# Substitutions in a minibinder against a NarX-like N-terminal domain protein

The target was a NarX-like N-terminal domain-containing protein from Campylobacterales.

Target sequence: MNKFYSSFIILFLTSTLFLNATTSLSSNSELIKIVKQQQYLAKKISKYYGDFQADKRNIKKKELMKKSIKSFHSNHLKLIKNRNNTQVINQKLTKVDKIWKIADKLSQTQKHDKMLNTAMNDISGEMEELKKLYTKITK

Starting binder: DIHDYPPQFYYLFDAKKNNDDNADELISEMLKAIKKMMDLFDKMVDDSDDFDEEEEQFVFKLLQAIRKV

A model of the two together, with the target as the first chain:
Amino acid sequence: MNKFYSSFIILFLTSTLFLNATTSLSSNSELIKIVKQQQYLAKKISKYYGDFQADKRNIKKKELMKKSIKSFHSNHLKLIKNRNNTQVINQKLTKVDKIWKIADKLSQTQKHDKMLNTAMNDISGEMEELKKLYTKITK
Amino acid sequence: DIHDYPPQFYYLFDAKKNNDDNADELISEMLKAIKKMMDLFDKMVDDSDDFDEEEEQFVFKLLQAIRKV
Repeated sequence: MNKFYSSFIILFLTSTLFLNATTSLSSNSELIKIVKQQQYLAKKISKYYGDFQADKRNIKKKELMKKSIKSFHSNHLKLIKNRNNTQVINQKLTKVDKIWKIADKLSQTQKHDKMLNTAMNDISGEMEELKKLYTKITK
Repeated sequence: DIHDYPPQFYYLFDAKKNNDDNADELISEMLKAIKKMMDLFDKMVDDSDDFDEEEEQFVFKLLQAIRKV
């Protein structure tokens, strides 16, 4: 029986280590950093899109926009895959996901500055609320 | 206080008072409508890069609906 206890405890501890490894992505302070990056990226995407729409020969602004979109999406996945999110946080991330899908499609089109700006402003507002929510968990 | 909210929310307070699931059902119906609107948006983008005024207003209404959920 002591042999089974020792074996069971080791298996349980290794299971928790594997779970922590799959969620080792972020502490709450790193999640707050990601949320701040999302606010910054939302602003940059809107700006680069508008710059490219104003001058389609500006390939640098198009590439900066694409890079910012790629970074935003990668960060968004980190936030939604975080296993320590509360239900309220996941509800807000679901809302952001819907807005982001619209914004991503708009960014691939032409002459939709107003719609994209509105979507990115809405995302920035949700990120500000997420920052507050992650701050509560950290403290 | 119920009177601090627009009238369209008054039934949500009644549902909570009666321990009713109608508020959850309304949110579910709103999410279904948003999904249908997002599907239509996808088709609009696939069909054209140019949106007329009516299509533009549809996109703003979709963003507004997502905000309210």

All structures and binding effects described here were computed, not measured.

## The two contacting helices

The first variant was D42N+L63V+I66V. Binder D42 had formed a salt bridge with target K105, while L63 lay against target I102, T118 and A119, and I66 against target K98 and I99. Predicted affinity fell sharply, and no reliable bound structure emerged. Two shorter side chains may have left hydrophobic gaps, but the lost charge could also have mattered.

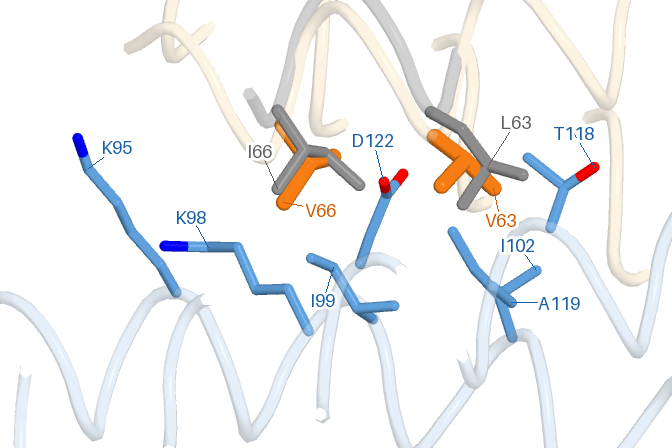
L63V+I66V near target K98, I99, I102 and T118, with old side chains gray, new ones orange and target residues blue. The close-ups each come from a single predicted structure, whose polar contacts are dashed; the text goes by what most predictions agree on, which may be fewer bonds.

V45A+E56Q changed a valine that grazed target K105 and T109 and a glutamate that rested on target M115. The pair was expected to hurt binding badly. The binder could not be placed with confidence, and those modest original contacts did not explain so large an effect.

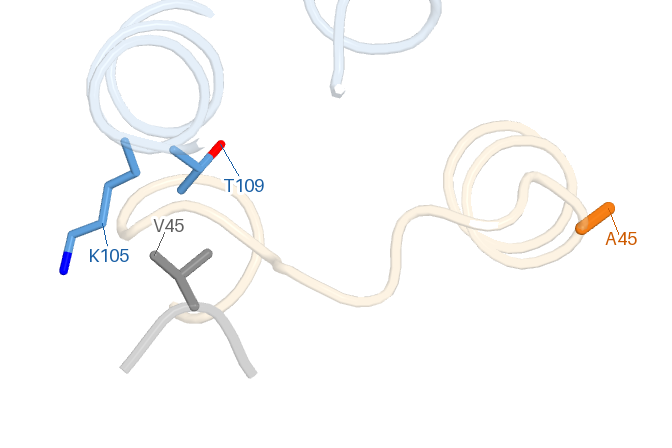
V45A, overlaid on the parent's pose, beside target K105 and T109.

In L31G+D42R+F60M, L31 had brushed target K98, D42 had paired with target K105, and F60 had covered target K114, M115 and T118. The result was a predicted loss. R42 sat near the like charge of target K101, M60 reached only target M115 and T118, and binder R67 no longer packed against target D122. Charge repulsion was a plausible cause, as was glycine loosening the second helix.

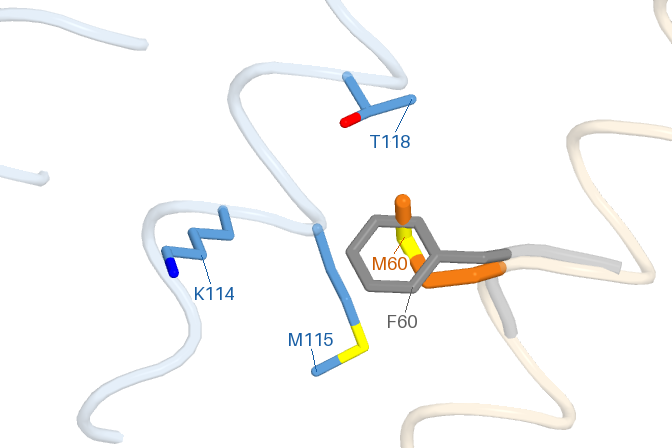
F60M beside target K114, M115 and T118.

A15Q+D21G+D42F replaced two residues without steady target contacts, along with the aspartate paired with target K105. Predicted affinity rose, and this variant replaced the starting binder as the parent sequence. F42 lay against target K101 and K105, while binder D46 took over the salt bridge to K105. Binder M38 shifted from target K101 to I102, and binder D49 settled against target T109. Lysine's long hydrocarbon stem can support an aromatic ring, so F42 was the likeliest contributor, though it was never tested alone.

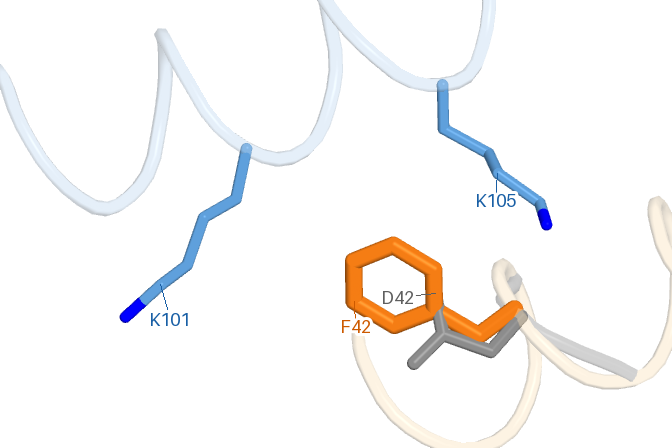
D42F beside target K101 and K105.

## The connecting loop and its flanking helices

F51L+I66L altered the loop phenylalanine touching target H112 and M115 and the isoleucine touching target K98 and I99. Together they were predicted to diminish binding. Both leucines kept those partners, but binder I34 lost target K98, and binder E56 lost a salt bridge to target K114. The new shapes may have seated the binder differently, despite their similar chemistry.

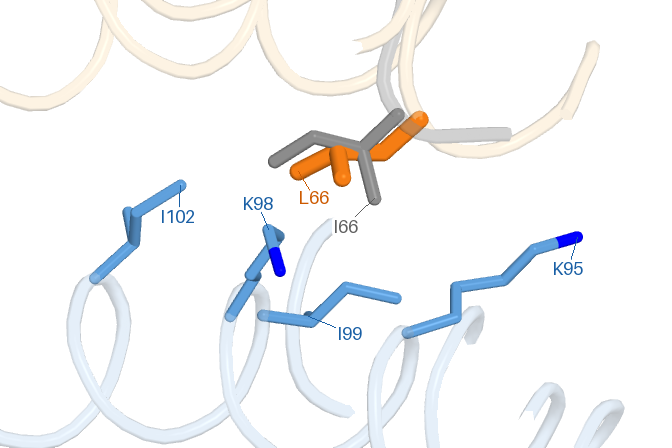
I66L among target K95, K98, I99 and I102.

Next came D49P+F60M. D49 had touched target T109 and made a backbone hydrogen bond to target H112, and F60 had met target K114, M115 and T118. Predicted affinity was about unchanged, and the parent sequence stayed. P49 only skimmed target Q110 and H112, and M60 gave up target K114, but binder Y5 and F9 reached target D97, perhaps compensating.

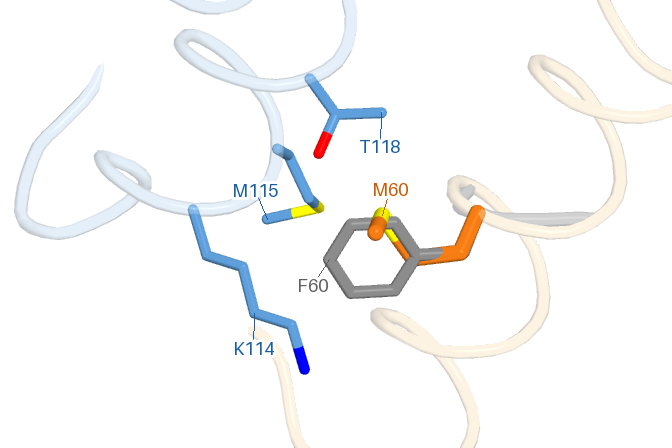
F60M with target K114, M115 and T118.

M38Y+F60H+V69D replaced M38, which lay on target K98 and I102, F60 on target K114, M115 and T118, and V69, which grazed target K95. A large predicted loss followed, with no trustworthy model of the complex. Tyrosine may have crowded its site, or the more polar histidine may have suited target M115 poorly.

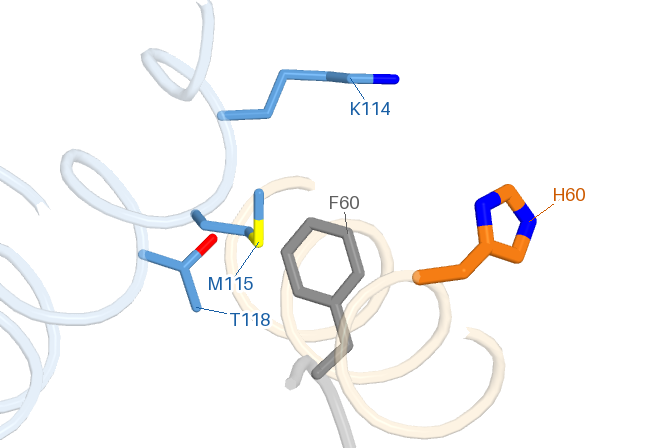
F60H, overlaid on the parent's pose, near target K114, M115 and T118.

In P7R+F60M, P7 had no steady target contact, while F60 again started on target K114, M115 and T118. The pair was predicted to boost binding, and both substitutions entered the parent sequence. R7 found no steady partner, and M60 kept target M115 and T118. These contacts did not explain the gain, and F60M had already appeared in variants that fared differently.

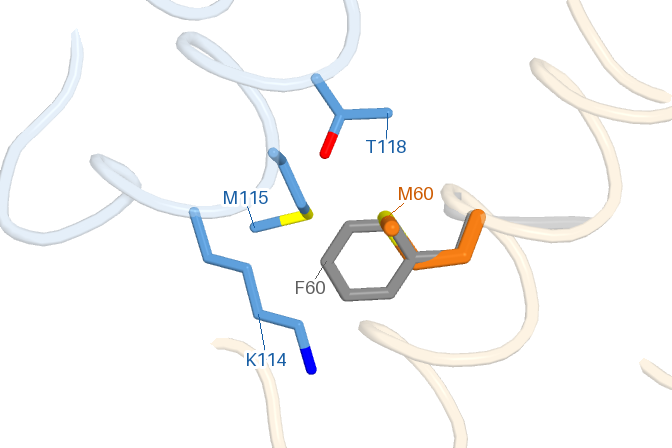
F60M next to target K114, M115 and T118.

K35D+M38L+D49P involved a lysine with no steady target contact, the methionine on target K98 and I102, and the aspartate on target T109 and H112. The combination was predicted to be harmless but no improvement, and was not kept. D35 formed a salt bridge with target K98, L38 and P49 preserved the old contacts, and binder I34 lost target K98. The new bridge may have offset that loss, or added little because water competes for exposed charges.

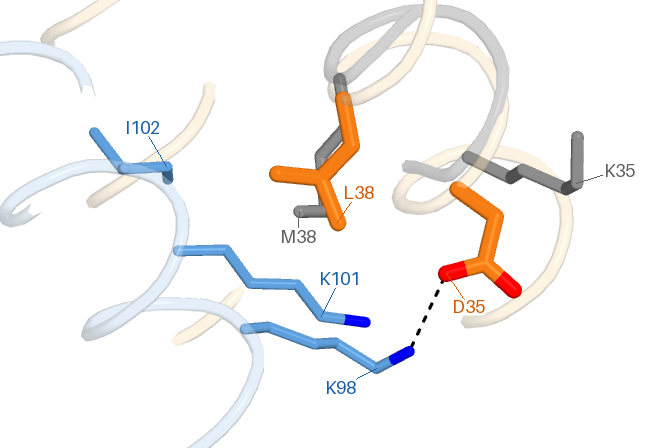
K35D+M38L near target K98, K101 and I102.

## The rim around target K105, H112 and D122

F51Y+V59I+R67H changed F51, on target H112 and M115, and V59, also on M115. R67 had both packed against and formed a salt bridge with target D122, while making a backbone hydrogen bond to target K95. Predicted affinity dropped steeply. I59 kept target M115, but Y51 lost it, and H67 retained only the backbone bond. Histidine is shorter than arginine and mostly uncharged, so losing target D122 probably contributed, alongside the poorer loop packing.

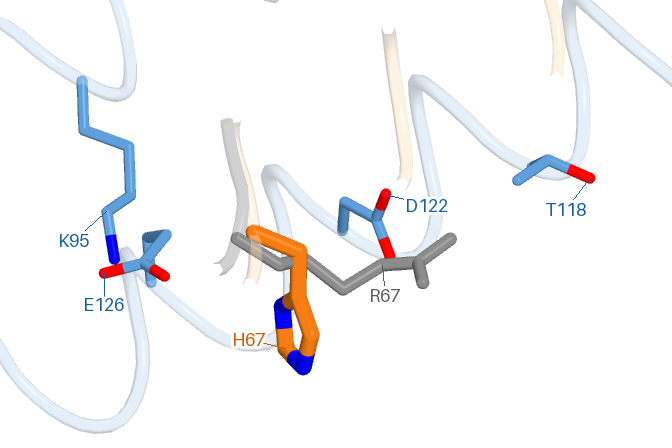
R67H among target K95, T118, D122 and E126.

Before F42L+R67K+V69K, F42 had spanned target K101 and K105, R67 had engaged target K95 and D122, and V69 had brushed K95. This variant was predicted to be harmful. K67 and K69 preserved those contacts, and binder M60 gained target K114. However, L42 reached only target K105, with which binder V45 lost its packing and binder D46 its salt bridge. That pointed toward F42L, without isolating it.

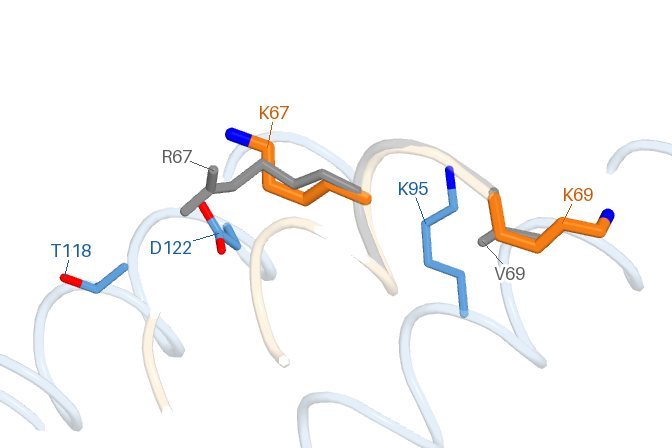
R67K+V69K near target K95, T118 and D122.

F42W+V45F+F51S replaced F42 on target K101 and K105, V45 on target K105, and F51 on target H112 and M115. The set was expected to hurt. F45 spread across target K105, L106, H112 and M115, and binder M60 gained target K114. Yet W42 lost target K101, and S51, though hydrogen-bonded to target H112, lost M115. The added contacts apparently could not replace the fit of the two original phenylalanines.

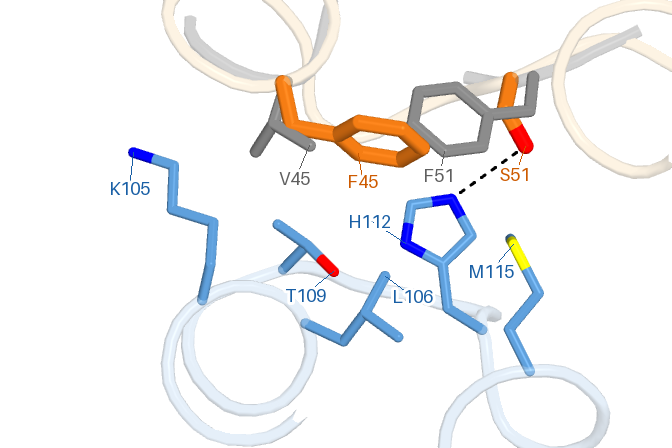
V45F+F51S beside target K105, L106, T109, H112 and M115.

I66Y+R67N changed neighbors in the third helix, the first resting on target K98 and I99 and the second engaging target K95 and D122. The predicted loss was large, and the binder's position was left uncertain. Tyrosine may have been too bulky, and asparagine could not supply a salt bridge.

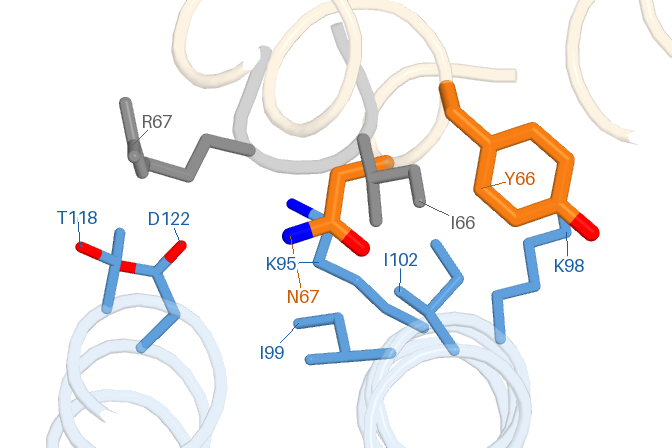
I66Y+R67N near target K95, K98, I99 and D122.

In L40T+D46N, L40 had no steady target contact, and D46 had formed the salt bridge to target K105. Predicted affinity barely moved, so the parent sequence was retained. N46 hydrogen-bonded to target K105, while binder R67 lost its packing against target D122. A neutral polar partner seemed sufficient for this lysine.

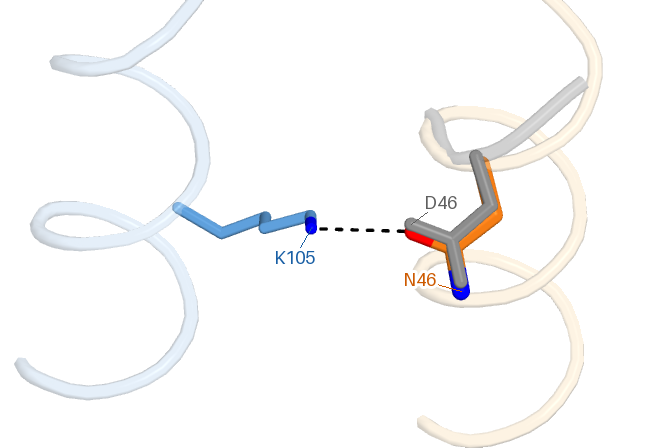
D46N beside target K105.

## The third helix and its neighbors

R7I+F13Y+M60F changed two residues without steady target contacts and the methionine on target M115 and T118. It was predicted to be roughly neutral and was not carried forward. I7 and Y13 made no steady contacts either, and F60 regained target K114. Position 60 therefore appeared to accept either hydrophobic side chain.

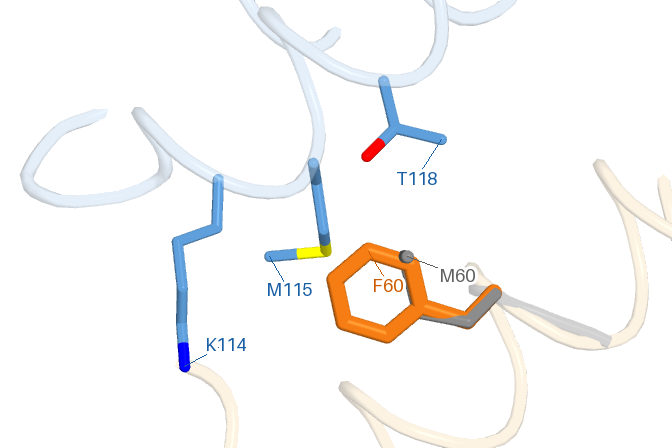
M60F beside target K114, M115 and T118.

I66Y+R67K again replaced the isoleucine on target K98 and I99 and the arginine on target K95 and D122. It was predicted to diminish binding greatly, and gave no dependable bound structure. Lysine at 67 had preserved arginine's contacts in an earlier variant, making the bulky Y66 the stronger suspect.

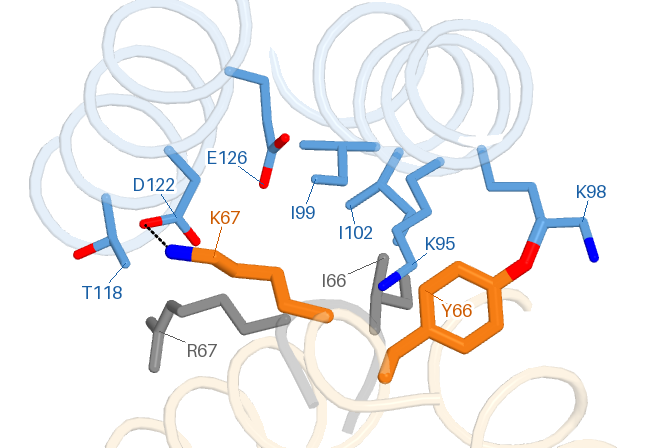
I66Y+R67K among target K95, K98, I99 and D122.

F42E+V45A+R67K altered F42 on target K101 and K105, V45 on target K105, and R67 on target K95 and D122. Predicted affinity fell far below that of the parent sequence, and no convincing complex was modelled. Although glutamate complements lysine's charge, removing hydrophobic surface at both 42 and 45 probably cost more than it offered. R67K may also have contributed.

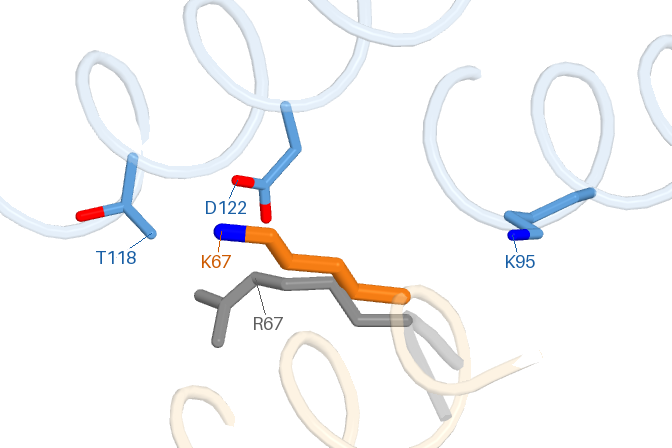
R67K near target K95, T118 and D122.

## The whole interface

The design with the best predicted binding carried P7R+A15Q+D21G+D42F+F60M.

Final binder: DIHDYPRQFYYLFDQKKNNDGNADELISEMLKAIKKMMDLFFKMVDDSDDFDEEEEQFVMKLLQAIRKV

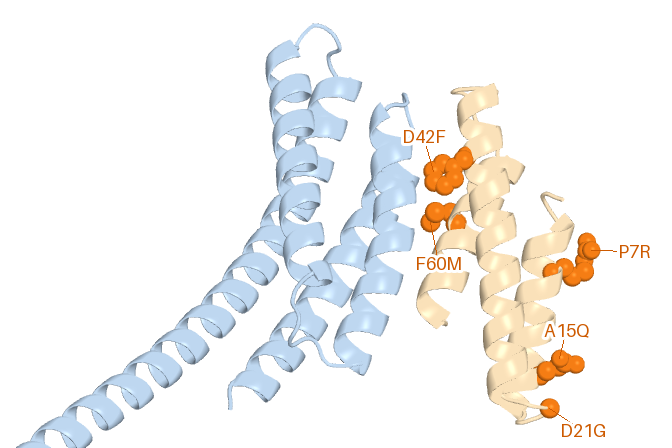
The final complex, with the target pale blue, the binder pale orange and the side chains of P7R+A15Q+D21G+D42F+F60M as orange spheres.

The predictions favored a hydrophobic face built from two helices and their connecting loop. Binder I34, M38, F41, L62, L63 and I66 covered the target surface around K98, I99, I102 and L106, while binder F51, V59 and M60 gathered on target M115. Phenylalanine appeared best at 51, and either methionine or phenylalanine served at 60.

Target K101 and K105 seemed to want packing along their stems, supplied by binder F42 and V45, with aspartate or asparagine at 46 meeting the tip of K105. At the edges, binder E56 paired with target K114, and binder R67 with target D122.

The predictions disfavored tyrosine at 66, alanine at 45, histidine at 60, charged residues at 42, shortening 63 and 66 together, and replacing F51 or R67. Because every variant combined substitutions, each of these preferences remained an inference.